Researcher: The target is large ribosomal subunit protein eL31 from Thermoprotei: MPKEKKEMVYVIPLKRVYWGRRTNRAARAVKLVRQFVARHFGVEPEKVWISNEVNEYIWQFSIEKPPRRVKVYVVKDEEAGLVRVYLARKQD

The starting antibody Fv, numbered sequentially along each chain, is: VH: EVQLVQSGAEVKKPGASVKVSCKASGYNFLIYNIHWVRQAPGQGLEWIGGINPLLGQAIYRRKFQGRVTMTADTSTSTVYMELSSLRSEDTAVYYCAREKSGYFDYWGQGTLVTVSS VL: DVQVTQSPSSLSASVGDRVTITCRSSQSVDPIYGIGGMSWYLHKPGKAPQLLIYEASNRASGVPDRFSGSGSGTDFTLTISSLQPEDFATYYCMQEYLSKGTFGQGTKVEIK

Folding the sequences together gives this model.
Amino acid sequence: MPKEKKEMVYVIPLKRVYWGRRTNRAARAVKLVRQFVARHFGVEPEKVWISNEVNEYIWQFSIEKPPRRVKVYVVKDEEAGLVRVYLARKQD
Amino acid sequence: EVQLVQSGAEVKKPGASVKVSCKASGYNFLIYNIHWVRQAPGQGLEWIGGINPLLGQAIYRRKFQGRVTMTADTSTSTVYMELSSLRSEDTAVYYCAREKSGYFDYWGQGTLVTVSS
Amino acid sequence: DVQVTQSPSSLSASVGDRVTITCRSSQSVDPIYGIGGMSWYLHKPGKAPQLLIYEASNRASGVPDRFSGSGSGTDFTLTISSLQPEDFATYYCMQEYLSKGTFGQGTKVEIK
């Protein structure tokens, strides 16, 4: 059987959302996370599910001040046909 | 004040579809996922699925896969759940609920859907 | 799939009694996610469910001190230390795992 990527941990840099408009930085940061995971798992972005705790982490201060990076745990859910993104326990 | 306000009761025949709405207010609609839970008469609570309103992506319980569609309209802060090919066992009160990190902190008032011939 | 077994299915008690409801999950807490796992809800006829306890032991805002949650791993308990007339309802636990929720079957608490 060919080896497939089943689960991974990533530290995703988010600082480039600060290069654009400040009024939607947090929303763009969430979309950046989806795009990053989609690229690294080789799936369409529509197949990437972002858990609520990742959203909360990115929005925790304000729409204009997302964290500069986020550490995520990513797992493939073959039954649902999705790649799921969760907040890793430790963010250092 | 966080509120989730659902559309009114529906009466449907077997084989039809129903679309229930859930309008959110009092918080940033884009931050929190919205889930749907139902309770059939004499039964417990049953999770149906959830949606990420920012990304428009949904996850469904396996038994509903293929019959349920969840969508979000960010301009009106409203989530929709459409259930198709209705059967009598789909008669239930349907609730929307806001998720916060794996638990549901605010709930809509419920929408009774009755499927009868 | 996660299975959640709740007991008892019903009970009758008097005002002032101590009531204990248990839930057992087929899946333990995943330390990678930092998930507290179990939440508890109160449901009265004609009303929406109400969150009581989240992450096993934290009371939701506005929930009286008589409600407490405990447990870890696979075994969880809701305790009502002194039952009040407004506490008769059906109680549900719910385990979240990989963004999917699973409810216990419920415990109907009836006041004599």

Modeller: All structures and binding effects here are predictions, and experiments might show something different.

Researcher: Should VH G50F+L55V bind worse than the starting design?

Modeller: Yes, it is predicted to bind worse, so the start remains our baseline. VH L55 packs against target V30, R34 and I50, while VH G50 only grazes target W49. The variant has no reliable pose. Valine may reach too little and phenylalanine may crowd the site, but their effects cannot be separated.

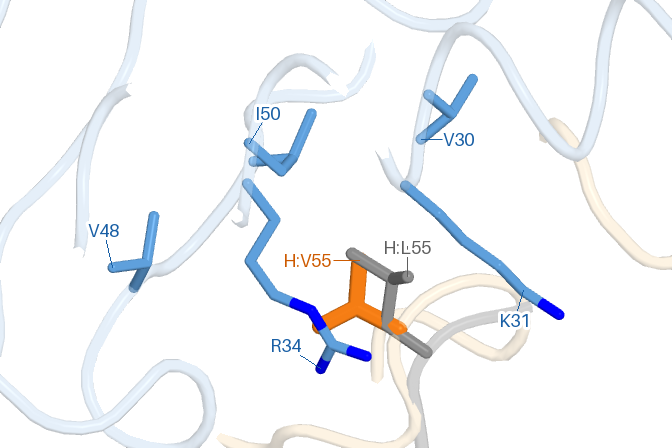
VH L55V laid onto the earlier pose near target V30, R34 and I50, with the old side chain gray, the new one orange and target residues blue. Each close-up shows one of several predicted models, with close polar atoms joined by dashes; only those that persist from model to model count as bonds in the text.

Researcher: What does VL Y33D do to affinity?

Modeller: It reduces predicted affinity. The tyrosine rests against target Y73, and the aspartate variant cannot be placed with confidence. A short, charged side chain is probably a poor substitute for aromatic packing.

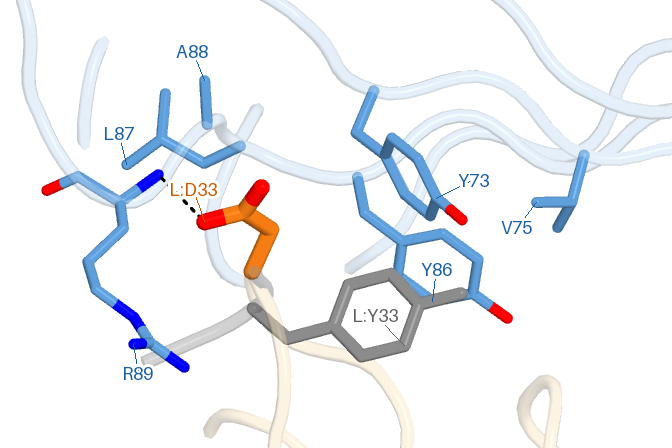
VL Y33D near target Y73, V75 and Y86.

Researcher: Would VH Q57Y + VL I32F compromise the hold on the target?

Modeller: Yes, a weaker hold is expected. VH Q57 hydrogen-bonds to the backbone of target P45, E46 and V48, whereas VL I32 just brushes target R89. Tyrosine is unlikely to reproduce the amide's bonding, though with paired mutations and no dependable pose, the cause stays open.

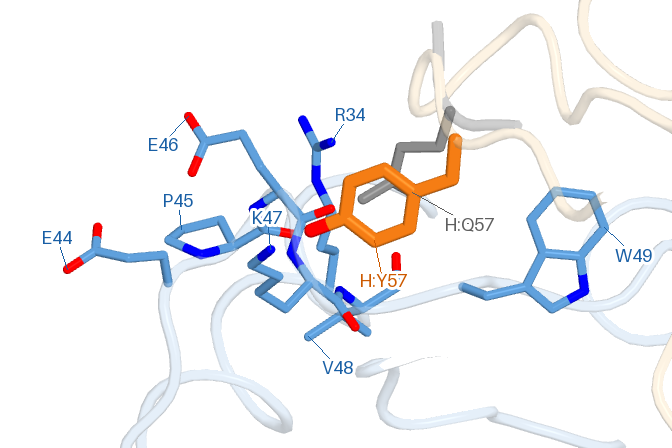
VH Q57Y laid onto the earlier pose near target P45, E46 and V48.

Researcher: After VH Y32V, how well does the antibody bind?

Modeller: Less well than the baseline, according to the prediction. VH Y32 lies against target E56. The new arrangement is uncertain, but valine may be too short to keep that contact, and it offers the carboxylate no polar group.

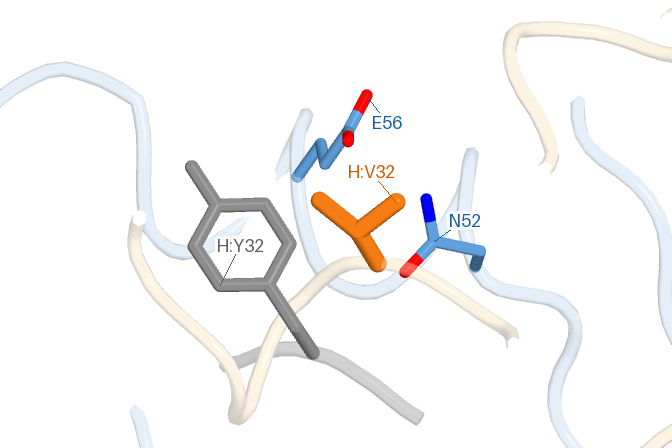
VH Y32V near target N52 and E56.

Researcher: Characterise the outcome of VH I31K + VL Y33F.

Modeller: Predicted binding is impaired. VH I31 packs against target E56 and W59, and VL Y33 against target Y73. Lysine could complement the glutamate's charge, yet may fit the tryptophan less well than isoleucine does. Phenylalanine keeps the ring and drops the hydroxyl. No trustworthy pose emerges, and neither mutation can be blamed alone.

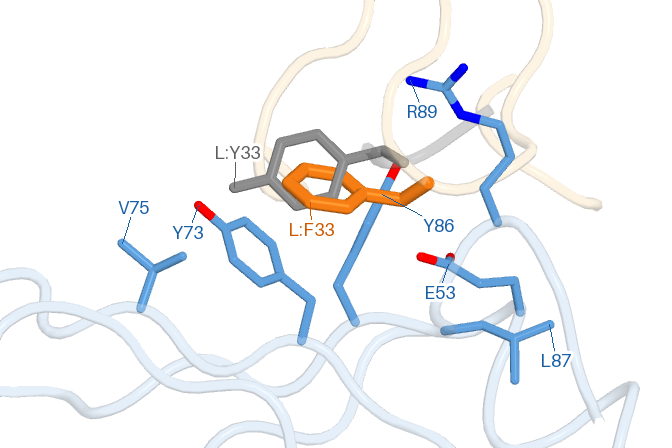
VL Y33F near target Y73, V75 and Y86.

Researcher: Is VH L55D expected to enhance or reduce affinity?

Modeller: It is expected to reduce it. The leucine sits against target V30, R34 and I50, and the variant has no clear pose. I infer that nonpolar packing is worth more here than a possible charge pair with the arginine, which also fits the earlier variant containing VH L55V.

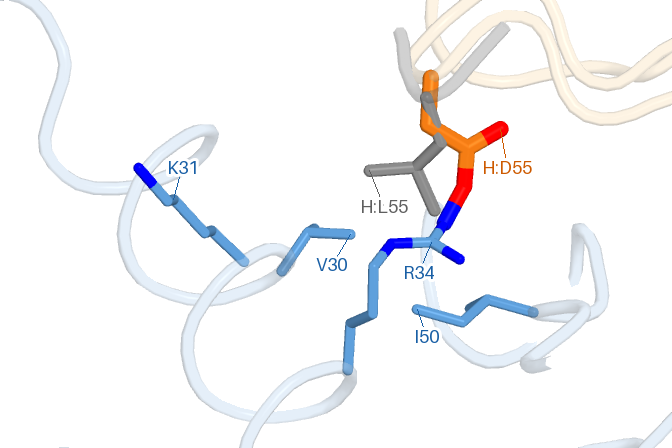
VH L55D near target V30, K31, R34 and I50.

Researcher: Should VH S101R bind worse than the baseline?

Modeller: Yes, that is the prediction. VH S101 hydrogen-bonds to target E56 through both backbone and side chain. Arginine has the complementary charge but may be too bulky for the space, although the pose is too uncertain to confirm that.

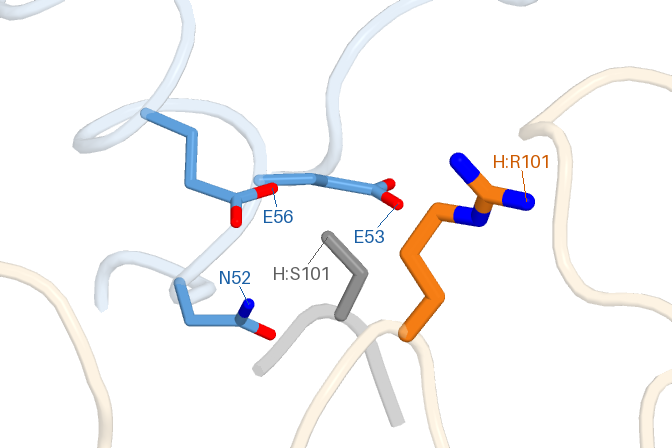
VH S101R near target N52, E53 and E56.

Researcher: What does VH Y32H + VL G34D do to affinity?

Modeller: It lowers the computed affinity. VH Y32 leans on target E56, and VL G34 scarcely meets target R89. Histidine may replace the tyrosine's contact poorly, or the VL loop may tolerate aspartate badly. Without a settled pose, the contacts cannot decide between these.

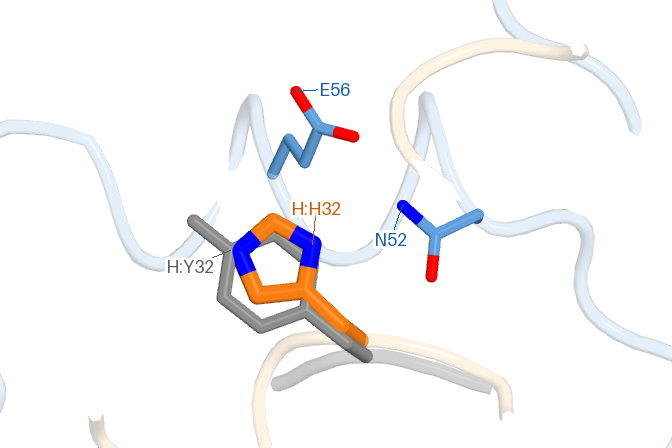
VH Y32H near target N52 and E56.

Researcher: Would VH S101L + VL Y33N compromise the hold?

Modeller: Yes, the modelled hold weakens, so the baseline is still the start. Leucine lacks the hydroxyl that bonds to target E56, and asparagine lacks the ring that meets target Y73. Either loss would fit the single mutations at these positions, but the new contacts are unresolved.

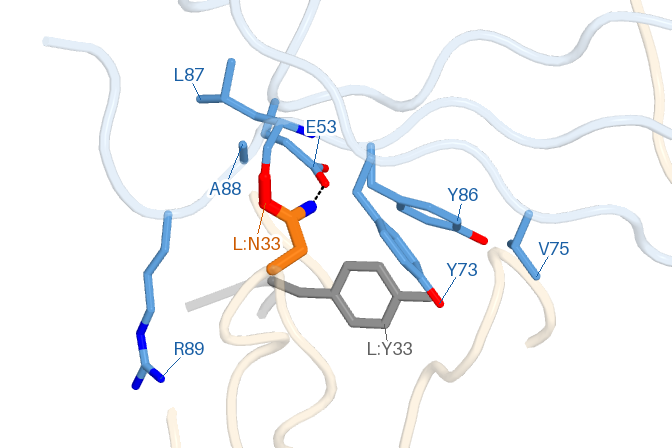
VL Y33N near target Y73, V75 and Y86.

Researcher: After VH Y32Q, how well does it bind?

Modeller: It is predicted to bind better, and this variant becomes the baseline. Glutamine keeps the packing against target E56 and adds a hydrogen bond to it, although VH S101 loses its backbone bond to that glutamate. A flexible amide seems to reach the carboxylate in a way that valine cannot and the more rigid tyrosine and histidine may not.

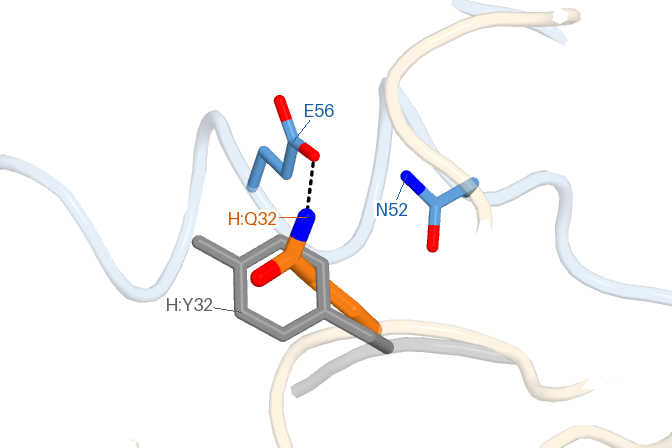
VH Y32Q near target N52 and E56.

Researcher: Characterise the outcome of VL L98Y.

Modeller: Predicted binding is about unchanged, so the baseline keeps leucine. VL L98 bonds through its backbone to target R84 and Y86 and packs against the latter. Tyrosine retains only the bond to target R84, while VH N33 gains a hydrogen bond to target N55. The losses and the gain may roughly cancel.

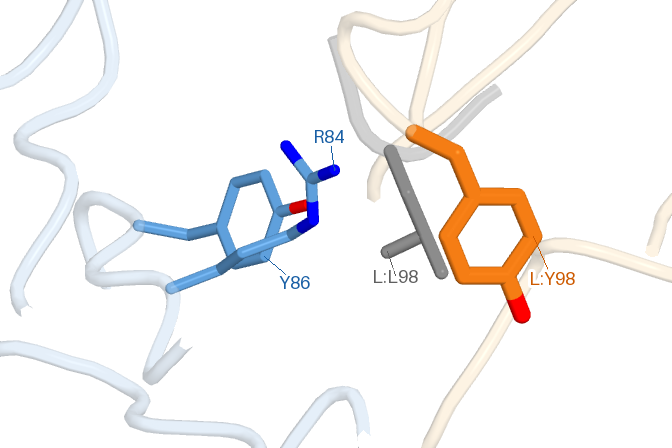
VL L98Y near target R84 and Y86.

Researcher: Is VH L30D + VL I32W expected to enhance or reduce affinity?

Modeller: It is expected to reduce it sharply. VH L30 packs against target W59, and VL I32 lightly touches target L87 and R89. Aspartate may spoil the hydrophobic contact, or the added tryptophan may not fit. No credible pose is available to distinguish them.

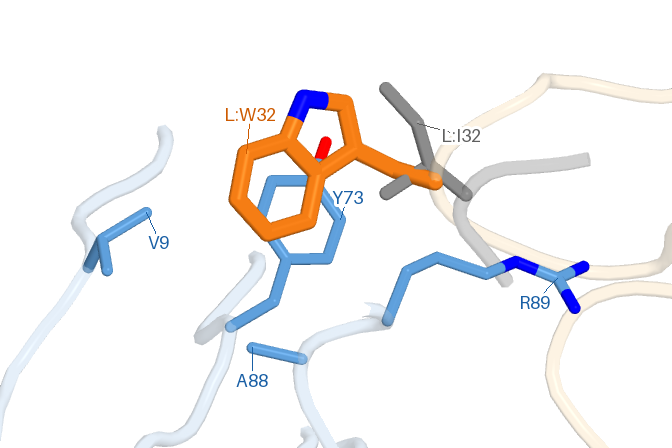
VL I32W near target Y73, A88 and R89.

Researcher: Should VH N28S bind worse than the baseline?

Modeller: Yes, it is predicted to bind far worse. VH N28 only skims target W59, and the serine variant has no reliable placement. So marginal a contact does not explain so large a drop.

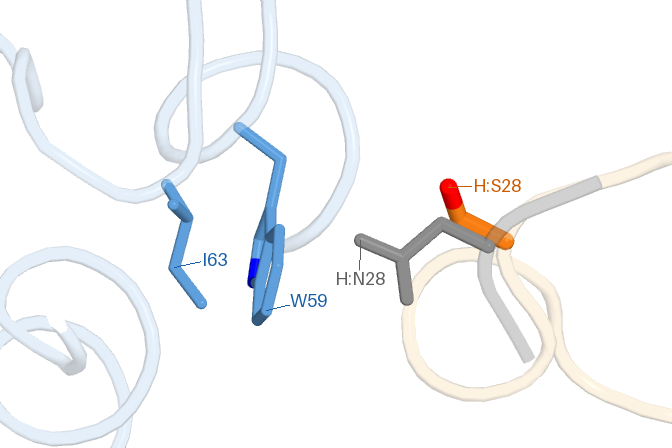
VH N28S near target W59 and I63.

Researcher: What does VH N28W + VL P31D do to affinity?

Modeller: It greatly reduces predicted affinity. VH N28 and VL P31 make only glancing contact with target W59 and R89 respectively, and the new pose is uncertain. Both original residues might help shape their loops, but that is conjecture.

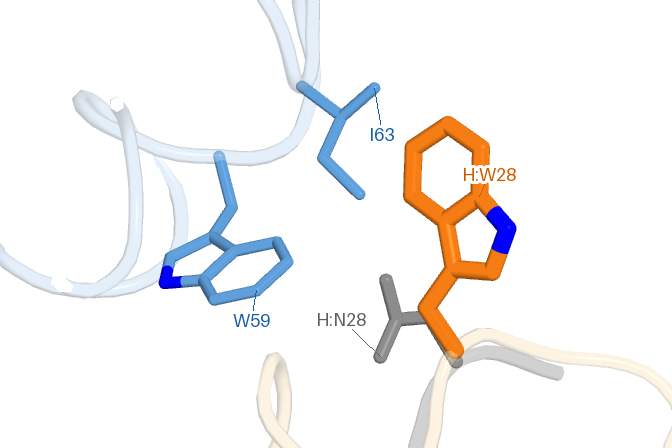
VH N28W near target W59 and I63.

Researcher: Would VH N33H compromise the hold?

Modeller: No, the hold is predicted to tighten, and the mutation joins VH Y32Q in the baseline. Histidine preserves the packing against target W49 and N52 and the backbone bond to the latter. It adds packing against target S51 and a hydrogen bond to the backbone of target I50, while the backbone of VH L30 gains a bond to target N55. The polar ring probably fills this site more fully than asparagine.

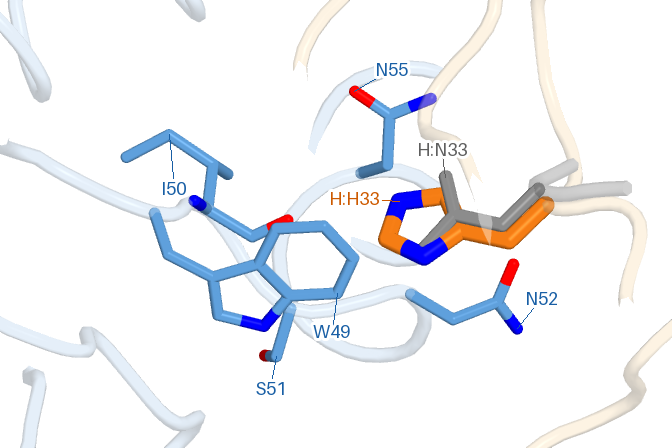
VH N33H near target W49, I50, S51 and N52.

Researcher: After VH E99D, how well does it bind?

Modeller: Less well, by prediction, so glutamate stays. Both residues pack against target N52 and sit near the like-charged target E53. Aspartate adds hydrogen bonds to target N52, and VH S101 regains its backbone bond to target E56. However, VL S99 loses its bonds to target W49 and Y86, and VL E96 comes close to target E53. Those costs in VL may outweigh the local gains.

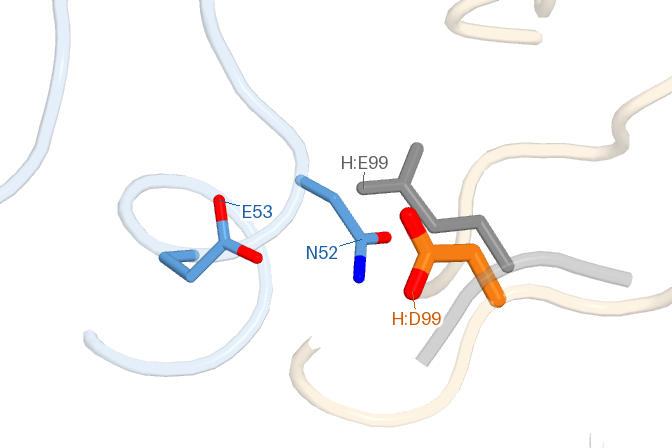
VH E99D near target N52 and E53.

Researcher: Characterise the outcome of VL Y33F+G34S.

Modeller: Predicted binding improves, and both mutations are kept. The ring at VL 33 shifts from target Y73 to target V75 and Y86, a largely nonpolar surface that plausibly suits phenylalanine. VL I32 now packs against target Y73 and VL P31 against target R89, though VL E96 nears the like-charged target E53. Where VL G34 grazed target R89, serine makes no steady contact. Neither mutation earns the credit alone, especially as VL Y33F fares worse alongside VH I31K on the starting design.

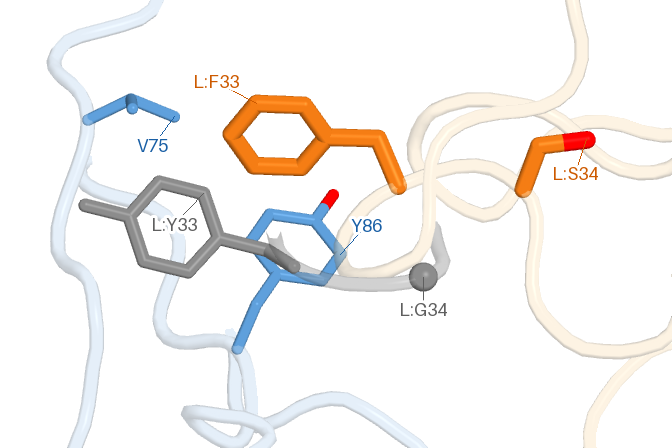
VL Y33F+G34S near target V75 and Y86, with the old binder laid onto the new pose.

Researcher: Which design is best overall?

Modeller: The one carrying VH Y32Q+N33H and VL Y33F+G34S, which has a confidently modelled interface and is predicted to bind far better than the start: VH: EVQLVQSGAEVKKPGASVKVSCKASGYNFLIQHIHWVRQAPGQGLEWIGGINPLLGQAIYRRKFQGRVTMTADTSTSTVYMELSSLRSEDTAVYYCAREKSGYFDYWGQGTLVTVSS VL: DVQVTQSPSSLSASVGDRVTITCRSSQSVDPIFSIGGMSWYLHKPGKAPQLLIYEASNRASGVPDRFSGSGSGTDFTLTISSLQPEDFATYYCMQEYLSKGTFGQGTKVEIK

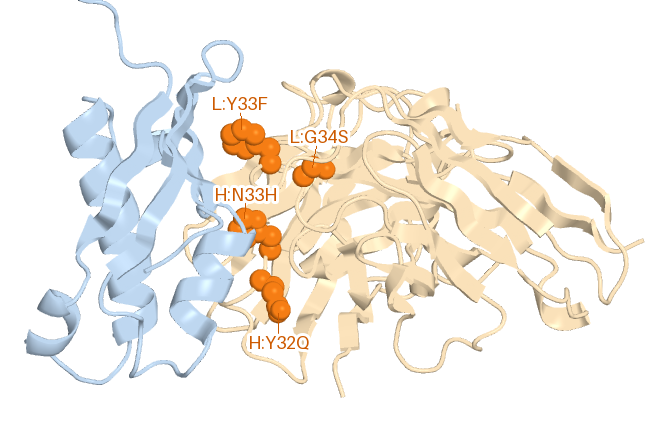
The whole final complex, with the target pale blue, the binder pale orange and side chains that differ from the start as orange spheres.

Researcher: What does this target want from a binder?

Modeller: The predictions favor well-fitted hydrogen-bonding side chains: glutamine at VH 32 and serine at VH 101 for target E56, histidine at VH 33 for target W49 through N52, and probably glutamine at VH 57 for the target backbone around P45 to V48. The bonds from VL S99 to target W49 and Y86 also appear worth protecting.

Around these, they favor hydrophobic packing: VH L30 and I31 against target W59, VH L55 against target V30, R34 and I50, and an aromatic ring at VL 33, best as phenylalanine paired with VL S34.

They argue against trading that packing for charge, putting bulky residues at VH 101, shortening VH E99, or replacing VH N28, however slight its contact looks. An opposite charge nearby is not reason enough to mutate, since VH L55D and VH S101R both lower predicted binding.